# Designing an antibody Fv against a DUF3263 domain-containing protein

Target, from Actinomycetota: MTDLDTVPLTDRDRAILDFERSWWTRGGVKETAIGEELELSASRYYALLAEIMDMPAAMDHDPLLVRRLRRLRDARRRSRAAGAEAARDADAGGRP

Starting Fv, numbered sequentially along each chain: VH: QVQLQQSGAEVMKPGASVKISCKGTGYIFTDSFMEWVKQRPGHGLERIGEINPENGVPNYNEKFRGKATFTADKSSKTAYMQLSSLTSEDSAVYYCARTGVGGIPMDYWGQGTSVTVSS VL: DVLMTQTPLSLPVSLGDQASISCRSSQSLQYRRGNNFLEWYLQKPGQSPKLLIYKASTRASGVPDRFSGSGSGTDFTLKISRVEAEDLGVYYCFQSLKLPGTFGGGTKLEIK

Computed backbone of the complex, before any changes:
Amino acid sequence: MTDLDTVPLTDRDRAILDFERSWWTRGGVKETAIGEELELSASRYYALLAEIMDMPAAMDHDPLLVRRLRRLRDARRRSRAAGAEAARDADAGGRP
Amino acid sequence: QVQLQQSGAEVMKPGASVKISCKGTGYIFTDSFMEWVKQRPGHGLERIGEINPENGVPNYNEKFRGKATFTADKSSKTAYMQLSSLTSEDSAVYYCARTGVGGIPMDYWGQGTSVTVSS
Amino acid sequence: DVLMTQTPLSLPVSLGDQASISCRSSQSLQYRRGNNFLEWYLQKPGQSPKLLIYKASTRASGVPDRFSGSGSGTDFTLKISRVEAEDLGVYYCFQSLKLPGTFGGGTKLEIK
Repeated sequence: MTDLDTVPLTDRDRAILDFERSWWTRGGVKETAIGEELELSASRYYALLAEIMDMPAAMDHDPLLVRRLRRLRDARRRSRAAGAEAARDADAGGRP
Repeated sequence: QVQLQQSGAEVMKPGASVKISCKGTGYIFTDSFMEWVKQRPGHGLERIGEINPENGVPNYNEKFRGKATFTADKSSKTAYMQLSSLTSEDSAVYYCARTGVGGIPMDYWGQGTSVTVSS
Repeated sequence: DVLMTQTPLSLPVSLGDQASISCRSSQSLQYRRGNNFLEWYLQKPGQSPKLLIYKASTRASGVPDRFSGSGSGTDFTLKISRVEAEDLGVYYCFQSLKLPGTFGGGTKLEIK
């Protein structure tokens, strides 16, 4: 038994995943389409997507998308850690 | 240490335009959306909208569409808001604020920029 | 737009008192069990707003544990267990679930 396997996706969760999978087919700008189709700000959309991609039910719904998103998140975490160190070093390096 | 530094106060005439800057340091500028918030005395706080500095795409509260224009410059780590066709109703303090990744909202704010529109 | 109603408008206190501020939304802010997209901000005199609480009950980094948030759906509360001088100012709730994000009208915490 796994308690985590029983948390279902909401209809909005599925709409977010389905939008992420296929938004590139719409043409236009992703963030504009998010507002028009989902009534979410772009920042809220990405925050919800981040929560959804870690749910077991999301993996069941669209495993290829979820694995790709997790890989992209992990790569960005490594890049952001390196960039944040460089940014802090650059800001601090302003002293002689 | 995350800091958002805004440009200084502006005194403007009706009909003019003004551009406010917000420079973000101490974090990866393109990892967070930049939010803009208006505060008028007696009217509280209103969210104007946001910009994704990675791709420069804004999202506006419909009330401010046509009034506010957002841009961002990755190389200078600076976001901008331009207000056009100024009226006395645009007299306010304007804040920038970033949103964090992972659902952390407006966790760091600029110091505010006062805009006064008078004849 | 989601209407956010705060009560009271003004809350006079003595230092060391408990304080309680209410925020009610015109629509549910609950997305999933346990996730309510309601934030609390404090604006001290002459300063910009500062995040205190997000997702209704999660304290932001550096916020003392005397601040606590609770509630779900449409009814939310911010409590301060022992008011200190640095806590004085205007408290705003904000919903971040539905476009456009909207603030409450504010509650001024002040010395009586």

Every structure and binding effect here is a prediction model's presumably reasonable guess, not a measurement.

## Round 1: VL Y31F + VL N35L + VL G101E

VL Y31 hydrogen-bonds to target D13 and rests against R12 and L48, VL N35 hydrogen-bonds to target E51, and VL G101 has no stable partner. What follows from removing these bonds and adding an acid?

Result: Predicted binding is greatly improved, and this becomes the baseline. VL F31 lies against target R12, I16 and L48, VL L35 grazes L48 and E51, and VL E101 hydrogen-bonds to S41. A better nonpolar fit and the new bond may both contribute.

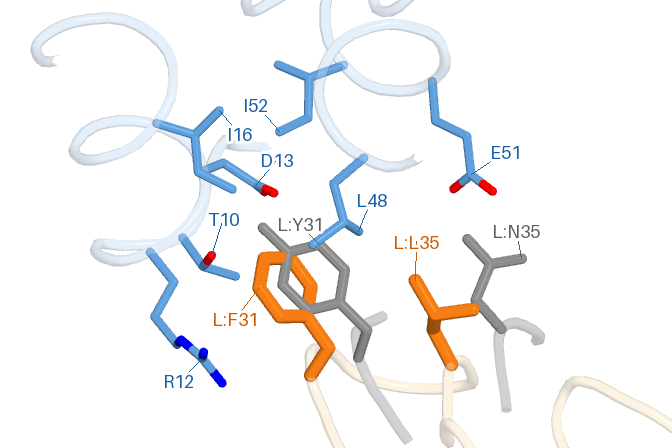
VL Y31F and VL N35L near target D13, I16, L48 and E51, with old side chains gray, new ones orange and the target blue. Throughout, dashed lines are the polar contacts of just the one model drawn; the text counts only contacts that most of the models share.

## Round 2: VH E50S + VH N52H + VH N59K

In CDR-H2, VH E50 hydrogen-bonds to target S43 and the backbone of A42 and S43. VH N52 bonds to target E31, which VH N59 only brushes. Can other polar residues serve?

Result: The variant comes out far behind in the prediction. VH S50 loses steady contact, while VH H52 and VH K59 merely skim target E31 and T32, respectively. Serine is probably too short to replace the glutamate.

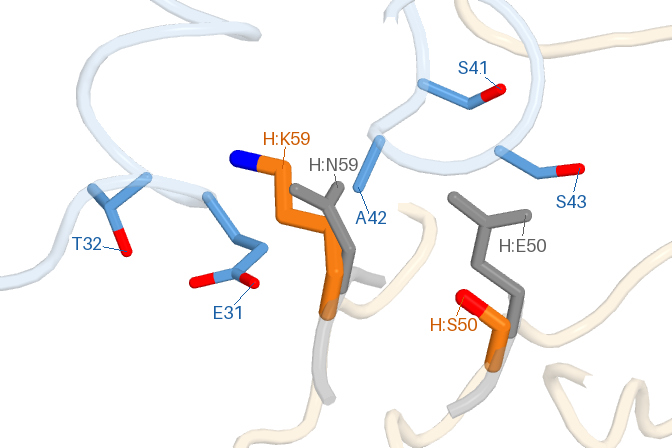
VH E50S and VH N59K with target E31, T32, A42 and S43.

## Round 3: VH N52S + VL F37G

VH N52 bonds to target E31, and VL F37 covers target R44 and L48. What happens when both shrink?

Result: Predicted binding is sharply reduced. VH S52 has no lasting contact, VL G37 hardly reaches target R44, and VL E39 loses a salt bridge to that arginine. Removing the ring likely leaves a gap.

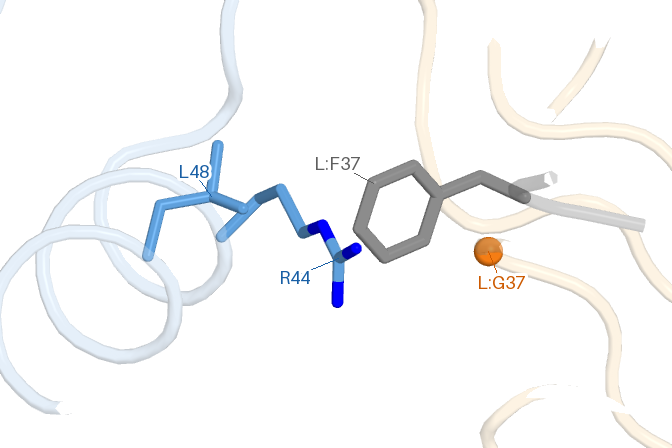
VL F37G beside target R44 and L48.

## Round 4: VH E35V + VH N55F + VH N59D

VH E35 sits at the edge of target S43, and VH N55 and VH N59 at the edge of target E31. How much do such light contacts matter?

Result: The mutations are expected to reduce affinity substantially. The pose shifts, none of the new residues makes a firm contact, and VL R32 loses a salt bridge to target E51. The contacts do not single out a cause.

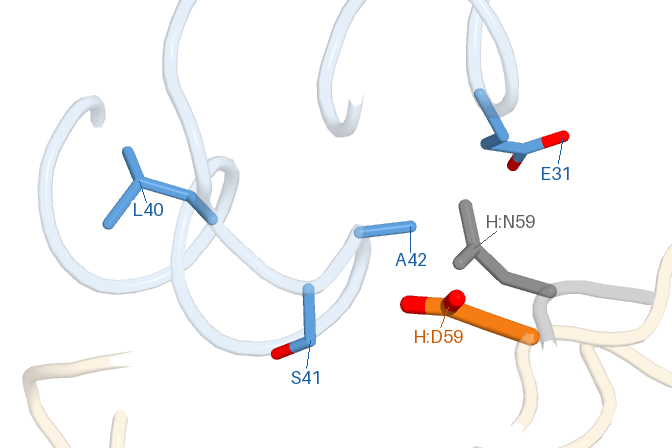
VH N59D near target E31, L40, S41 and A42.

## Round 5: VH G100L + VH V101I

Neither VH G100 nor VH V101, in CDR-H3, touches the target consistently. What do larger hydrophobic side chains do here?

Result: The pair comes out ahead in the prediction and joins the baseline. VH L100 leans on target R80, while VH I101 meets Y46 and bonds to R80 through its own backbone. The added bulk plausibly covers the tyrosine ring and the arginine's nonpolar stem.

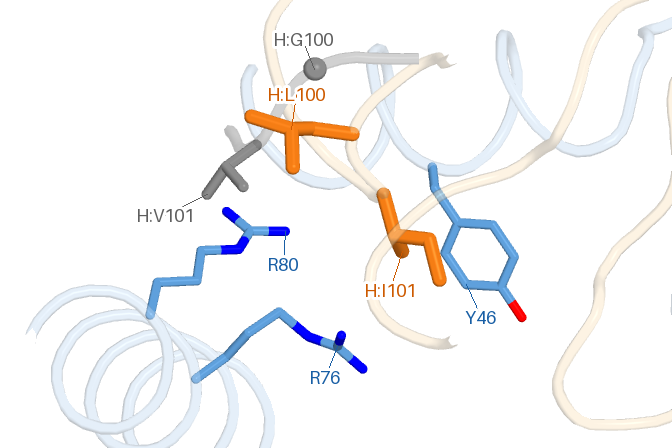
VH G100L and VH V101I with target Y46, R76 and R80, the old binder laid onto the new pose.

## Round 6: VH G26S + VH F33L

In CDR-H1, VH G26 brushes target A87, and VH F33 sits against target A42, S43 and Y46. How do a serine and a leucine compare?

Result: Predicted binding is reduced. VH S26 gains contact with target R88 and a backbone bond to D91, but VH L33 no longer reaches Y46. Losing that aromatic pairing may outweigh the peripheral gains.

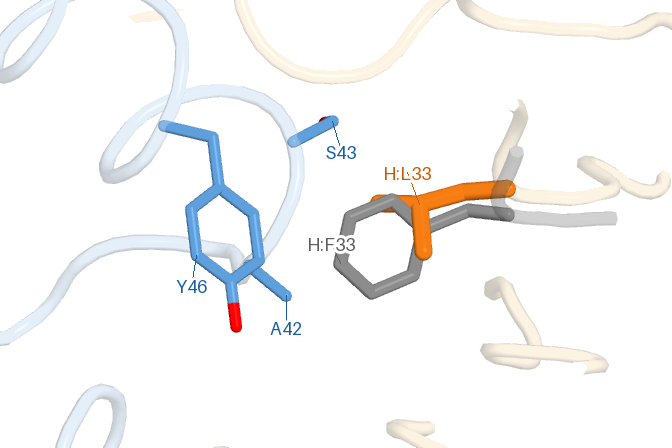
VH F33L beside target A42, S43 and Y46.

## Round 7: VH L100V + VL S96P

VH L100 contacts target R80, and VL S96 hydrogen-bonds to target R44 through both backbone and side chain. What do valine and proline change?

Result: This pair is expected to reduce affinity. VH V100 falls short of target R80, and VL P96 keeps the backbone bond to R44 but offers a nonpolar ring in place of the hydroxyl. Either loss could be responsible.

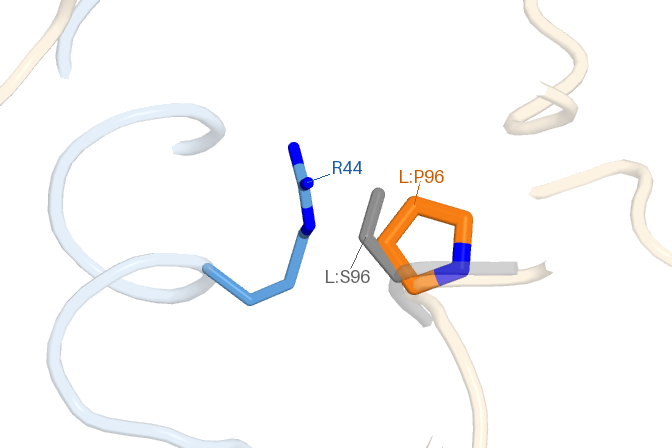
VL S96P next to target R44.

## Round 8: VH N59H + VL R32A + VL L35K

VH N59 skims target E31 and A42. VL R32 forms a salt bridge with target D13 and touches M55, while VL L35 rests on target E51. What if the positive charge moves along CDR-L1?

Result: The design falls far behind in the prediction. VL K35 pairs with target E51 and VH H59 meets S41, but VL A32 keeps only M55, and VL F31 loses R12 and I16. The new salt bridge apparently cannot make up for the loosened hold around D13.

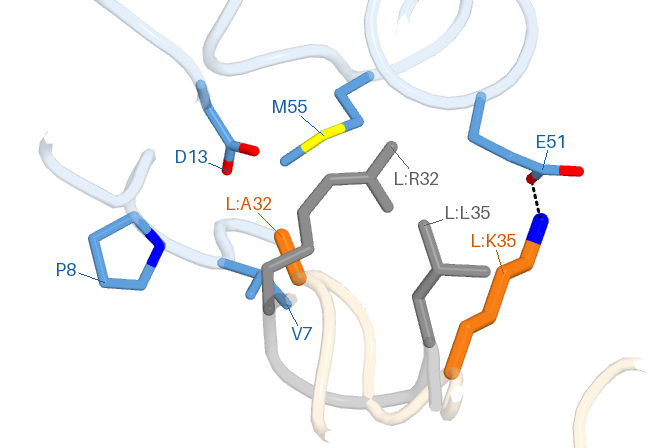
VL R32A and VL L35K with target D13, E51 and M55, the old binder laid onto the new pose.

## Round 9: VH N52Y + VH L100Y + VL S96L

VH N52 and VL S96 hydrogen-bond to target E31 and R44, respectively, and VH L100 lies along target R80. How does more bulk fare at these sites?

Result: A large drop in affinity is predicted. Each new residue touches the same partner, but those hydrogen bonds vanish. VH D31 also loses its salt bridge to target R76, and VH I101 its bond to R80, so the damage may be spread across sites.

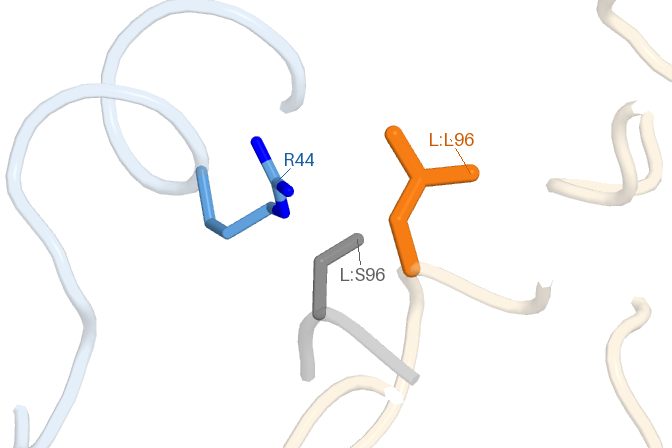
VL S96L next to target R44.

## Round 10: VH D31Y + VL L97F

VH D31 forms salt bridges with target R76 and R80, while VL L97 just reaches target R12, E39 and L40. Do aromatic rings suit these places?

Result: Predicted binding is much reduced, and the complex cannot be placed reliably. Removing an acid from beside the arginines is a plausible cause, but the new contacts are unknown.

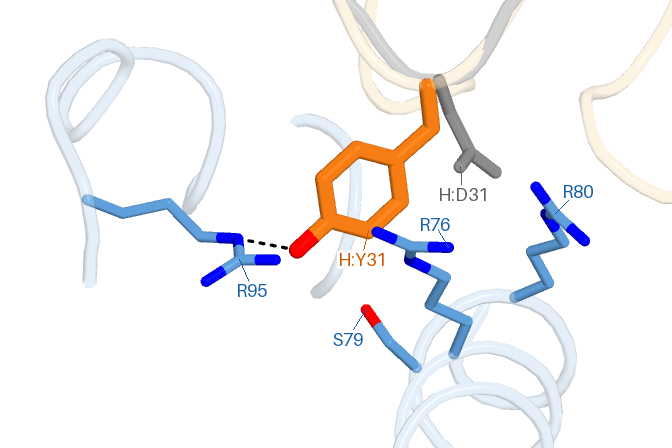
VH D31Y with target R76, S79 and R80.

## Round 11: VH G26S + VH G102I + VL L99Y

VH G26 grazes target A87, VH G102 grazes Y46, A47 and A50, and VL L99 nestles against target E39, L40 and S41. Is there room for larger residues?

Result: This combination comes out far behind in the prediction, with no trustworthy binding arrangement. Crowding at VH 102 or VL 99 is possible, though no contacts confirm it.

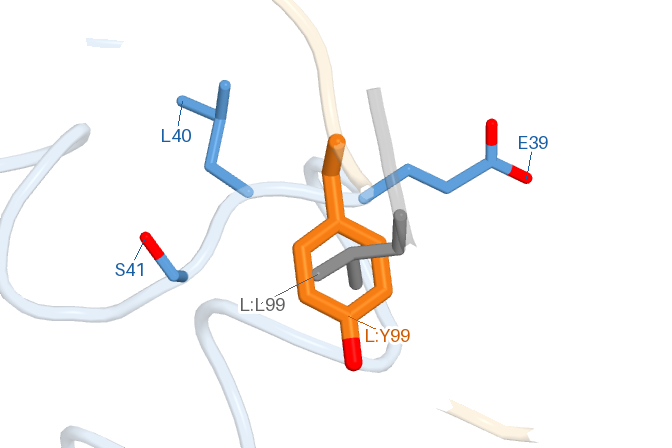
VL L99Y with target E39, L40 and S41.

## Round 12: VH I101L + VL F31Y + VL E101A

VH I101 engages target Y46 and R80, VL F31 covers R12, I16 and L48, and VL E101 bonds to S41. What comes of swapping in leucine, restoring the tyrosine and removing the acid?

Result: These mutations are expected to reduce affinity greatly. VL Y31 regains its bonds to target D13, but VL A101 has no steady partner, and VH L101 keeps Y46 without the R80 bond. VL S96 also loses its backbone bond to R44. The bonds recovered seem worth less than those lost.

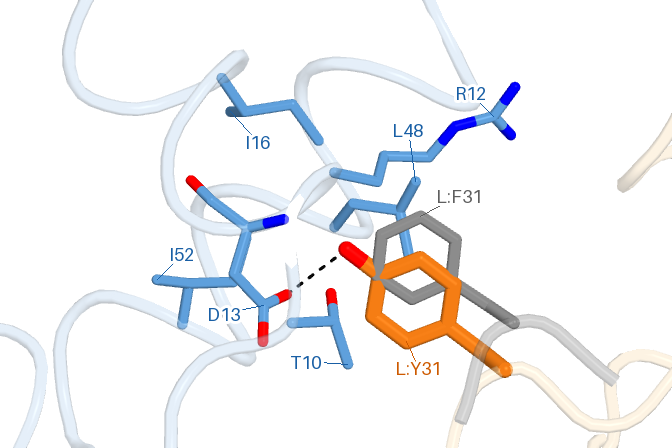
VL F31Y among target R12, D13, I16 and L48.

## Round 13: VH I28Y + VH P105Y

VH I28 touches target S79, and VH P105 lies just within reach of target R44. What do tyrosines bring?

Result: Predicted binding is reduced. VH Y28 contacts target G83 instead, VH Y105 finds no stable partner, and VH I104 gains a backbone bond to R44. These changes do not clearly explain the decline.

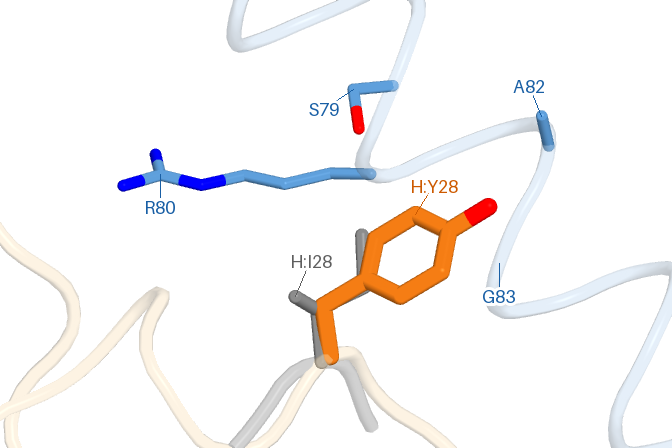
VH I28Y near target S79, R80 and G83.

## Round 14: VH I101L + VL F31Y + VL F37L

VH I101 again starts against target Y46 and R80, and VL F31 against R12, I16 and L48. What if their mutations from round 12 are joined by leucine at VL F37, which covers target R44 and L48?

Result: Predicted binding is essentially unchanged, so the baseline stays. VL L37 keeps the ring's partners, VL Y31 bonds to target D13, and VH L101 retains the R80 bond and reaches R76. The contrast with round 12 suggests that VL E101 matters, although VL F37L could be compensating.

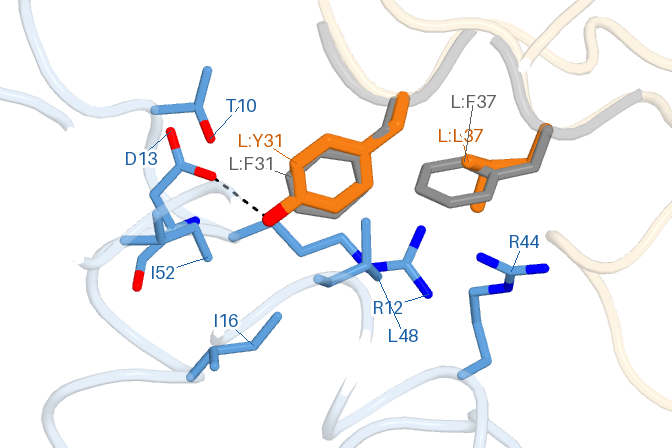
VL F31Y and VL F37L with target D13, I16, R44 and L48.

## Round 15: VH F33W + VL S96V

VH F33 fits against target A42, S43 and Y46, and VL S96 bonds to target R44. How are a larger ring and a branched side chain received?

Result: The pair lands far behind in the prediction, and its placement on the target is uncertain. Tryptophan may be too large, or the serine hydroxyl may be missed.

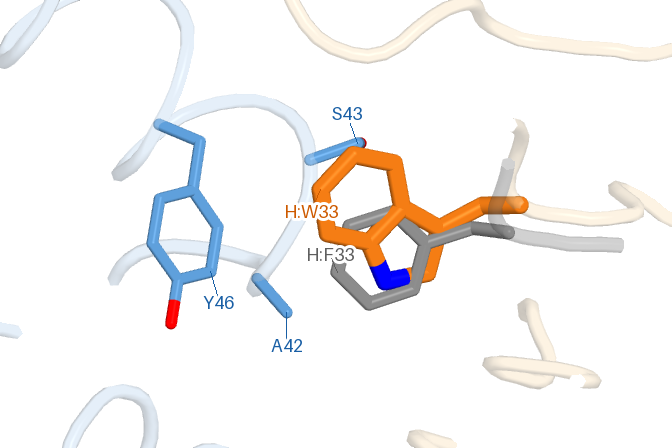
VH F33W with target A42, S43 and Y46.

## Round 16: VH D31R + VH E35I

VH D31 pairs with target R76 and R80, and VH E35 brushes target S43. What follows when one acid turns basic and the other nonpolar?

Result: Affinity is expected to fall. VH R31 makes only glancing contact with the arginines, VH I35 has no steady partner, and VH I101 loses its bond to target R80. Charge repulsion probably contributes.

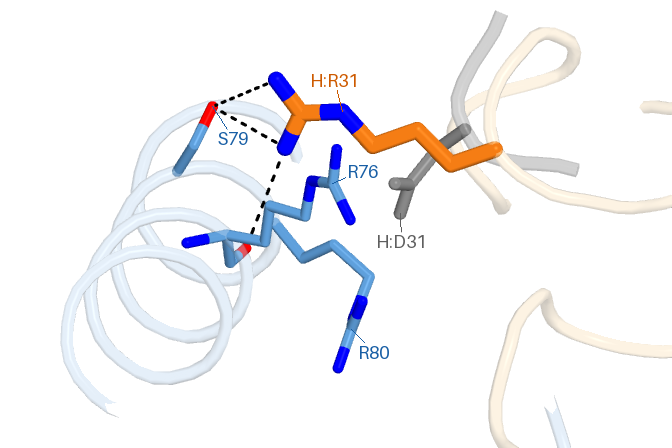
VH D31R near target R76, S79 and R80.

## Round 17: VH N52F + VH G103S

VH N52 hydrogen-bonds to target E31, and VH G103 has no consistent contact. What do a phenyl ring and a small hydroxyl do?

Result: The pair is expected to enhance affinity and becomes the baseline. VH F52 lies against target E31, VH S103 lightly touches S43, R44, A47 and R80, and VH N59 now meets S41. Packing may substitute for the hydrogen bond. However, tyrosine made a similar contact in round 9, alongside different mutations, so the ring cannot take sole credit.

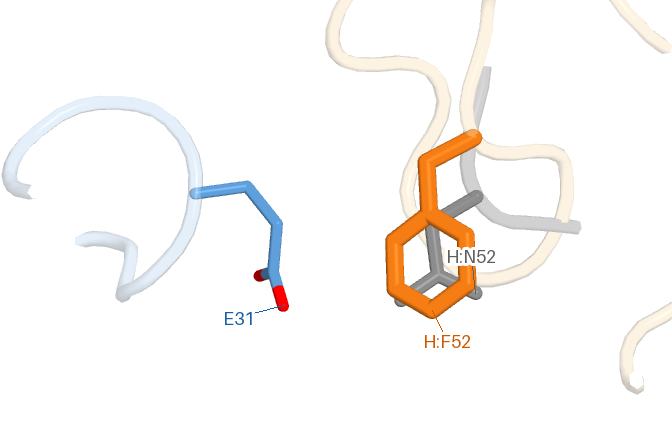
VH N52F beside target E31.

## What the predictions favor

The best design carries VH N52F + VH G100L + VH V101I + VH G103S and VL Y31F + VL N35L + VL G101E. It comes out far ahead of the start in the prediction, with a confidently modelled interface.

Final design: VH: QVQLQQSGAEVMKPGASVKISCKGTGYIFTDSFMEWVKQRPGHGLERIGEIFPENGVPNYNEKFRGKATFTADKSSKTAYMQLSSLTSEDSAVYYCARTLIGSIPMDYWGQGTSVTVSS VL: DVLMTQTPLSLPVSLGDQASISCRSSQSLQFRRGLNFLEWYLQKPGQSPKLLIYKASTRASGVPDRFSGSGSGTDFTLKISRVEAEDLGVYYCFQSLKLPETFGGGTKLEIK

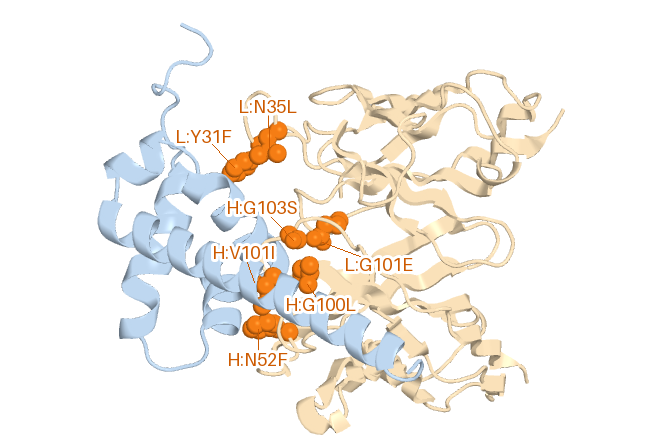
The final complex, with the target pale blue, the binder pale orange and side chains that differ from the start as orange spheres.

Mutations always came in groups, so preferences at single positions are inferences. The predictions favor acids at VH 31, facing target R76 and R80, at VH 50, bonding to A42 and S43, and at VL 101, which ends up paired with R44. Serine at VL 96 also holds target R44. On the target's acidic patch around D13 and E51, they favor the positive charges of VL R32 and VL K55.

Nonpolar contacts carry much of the rest. The favored residues are phenylalanine at VH 33 against target Y46, leucine at VH 100 along R80, and isoleucine or leucine at VH 101. Phenylalanine at VH 52 covers target E31 when paired with VH S103. Target L48 is met by an aromatic at VL 31 and phenylalanine or leucine at VL 37, while leucines at VL 35 and VL 99 rest on target E51 and L40.

The predictions argue against removing those acids, replacing VL S96 or VH F33, shortening VH 100 or VL 37 until they lose contact, and adding bulk at lightly touching positions such as VH 102, VH 105 and VL 97.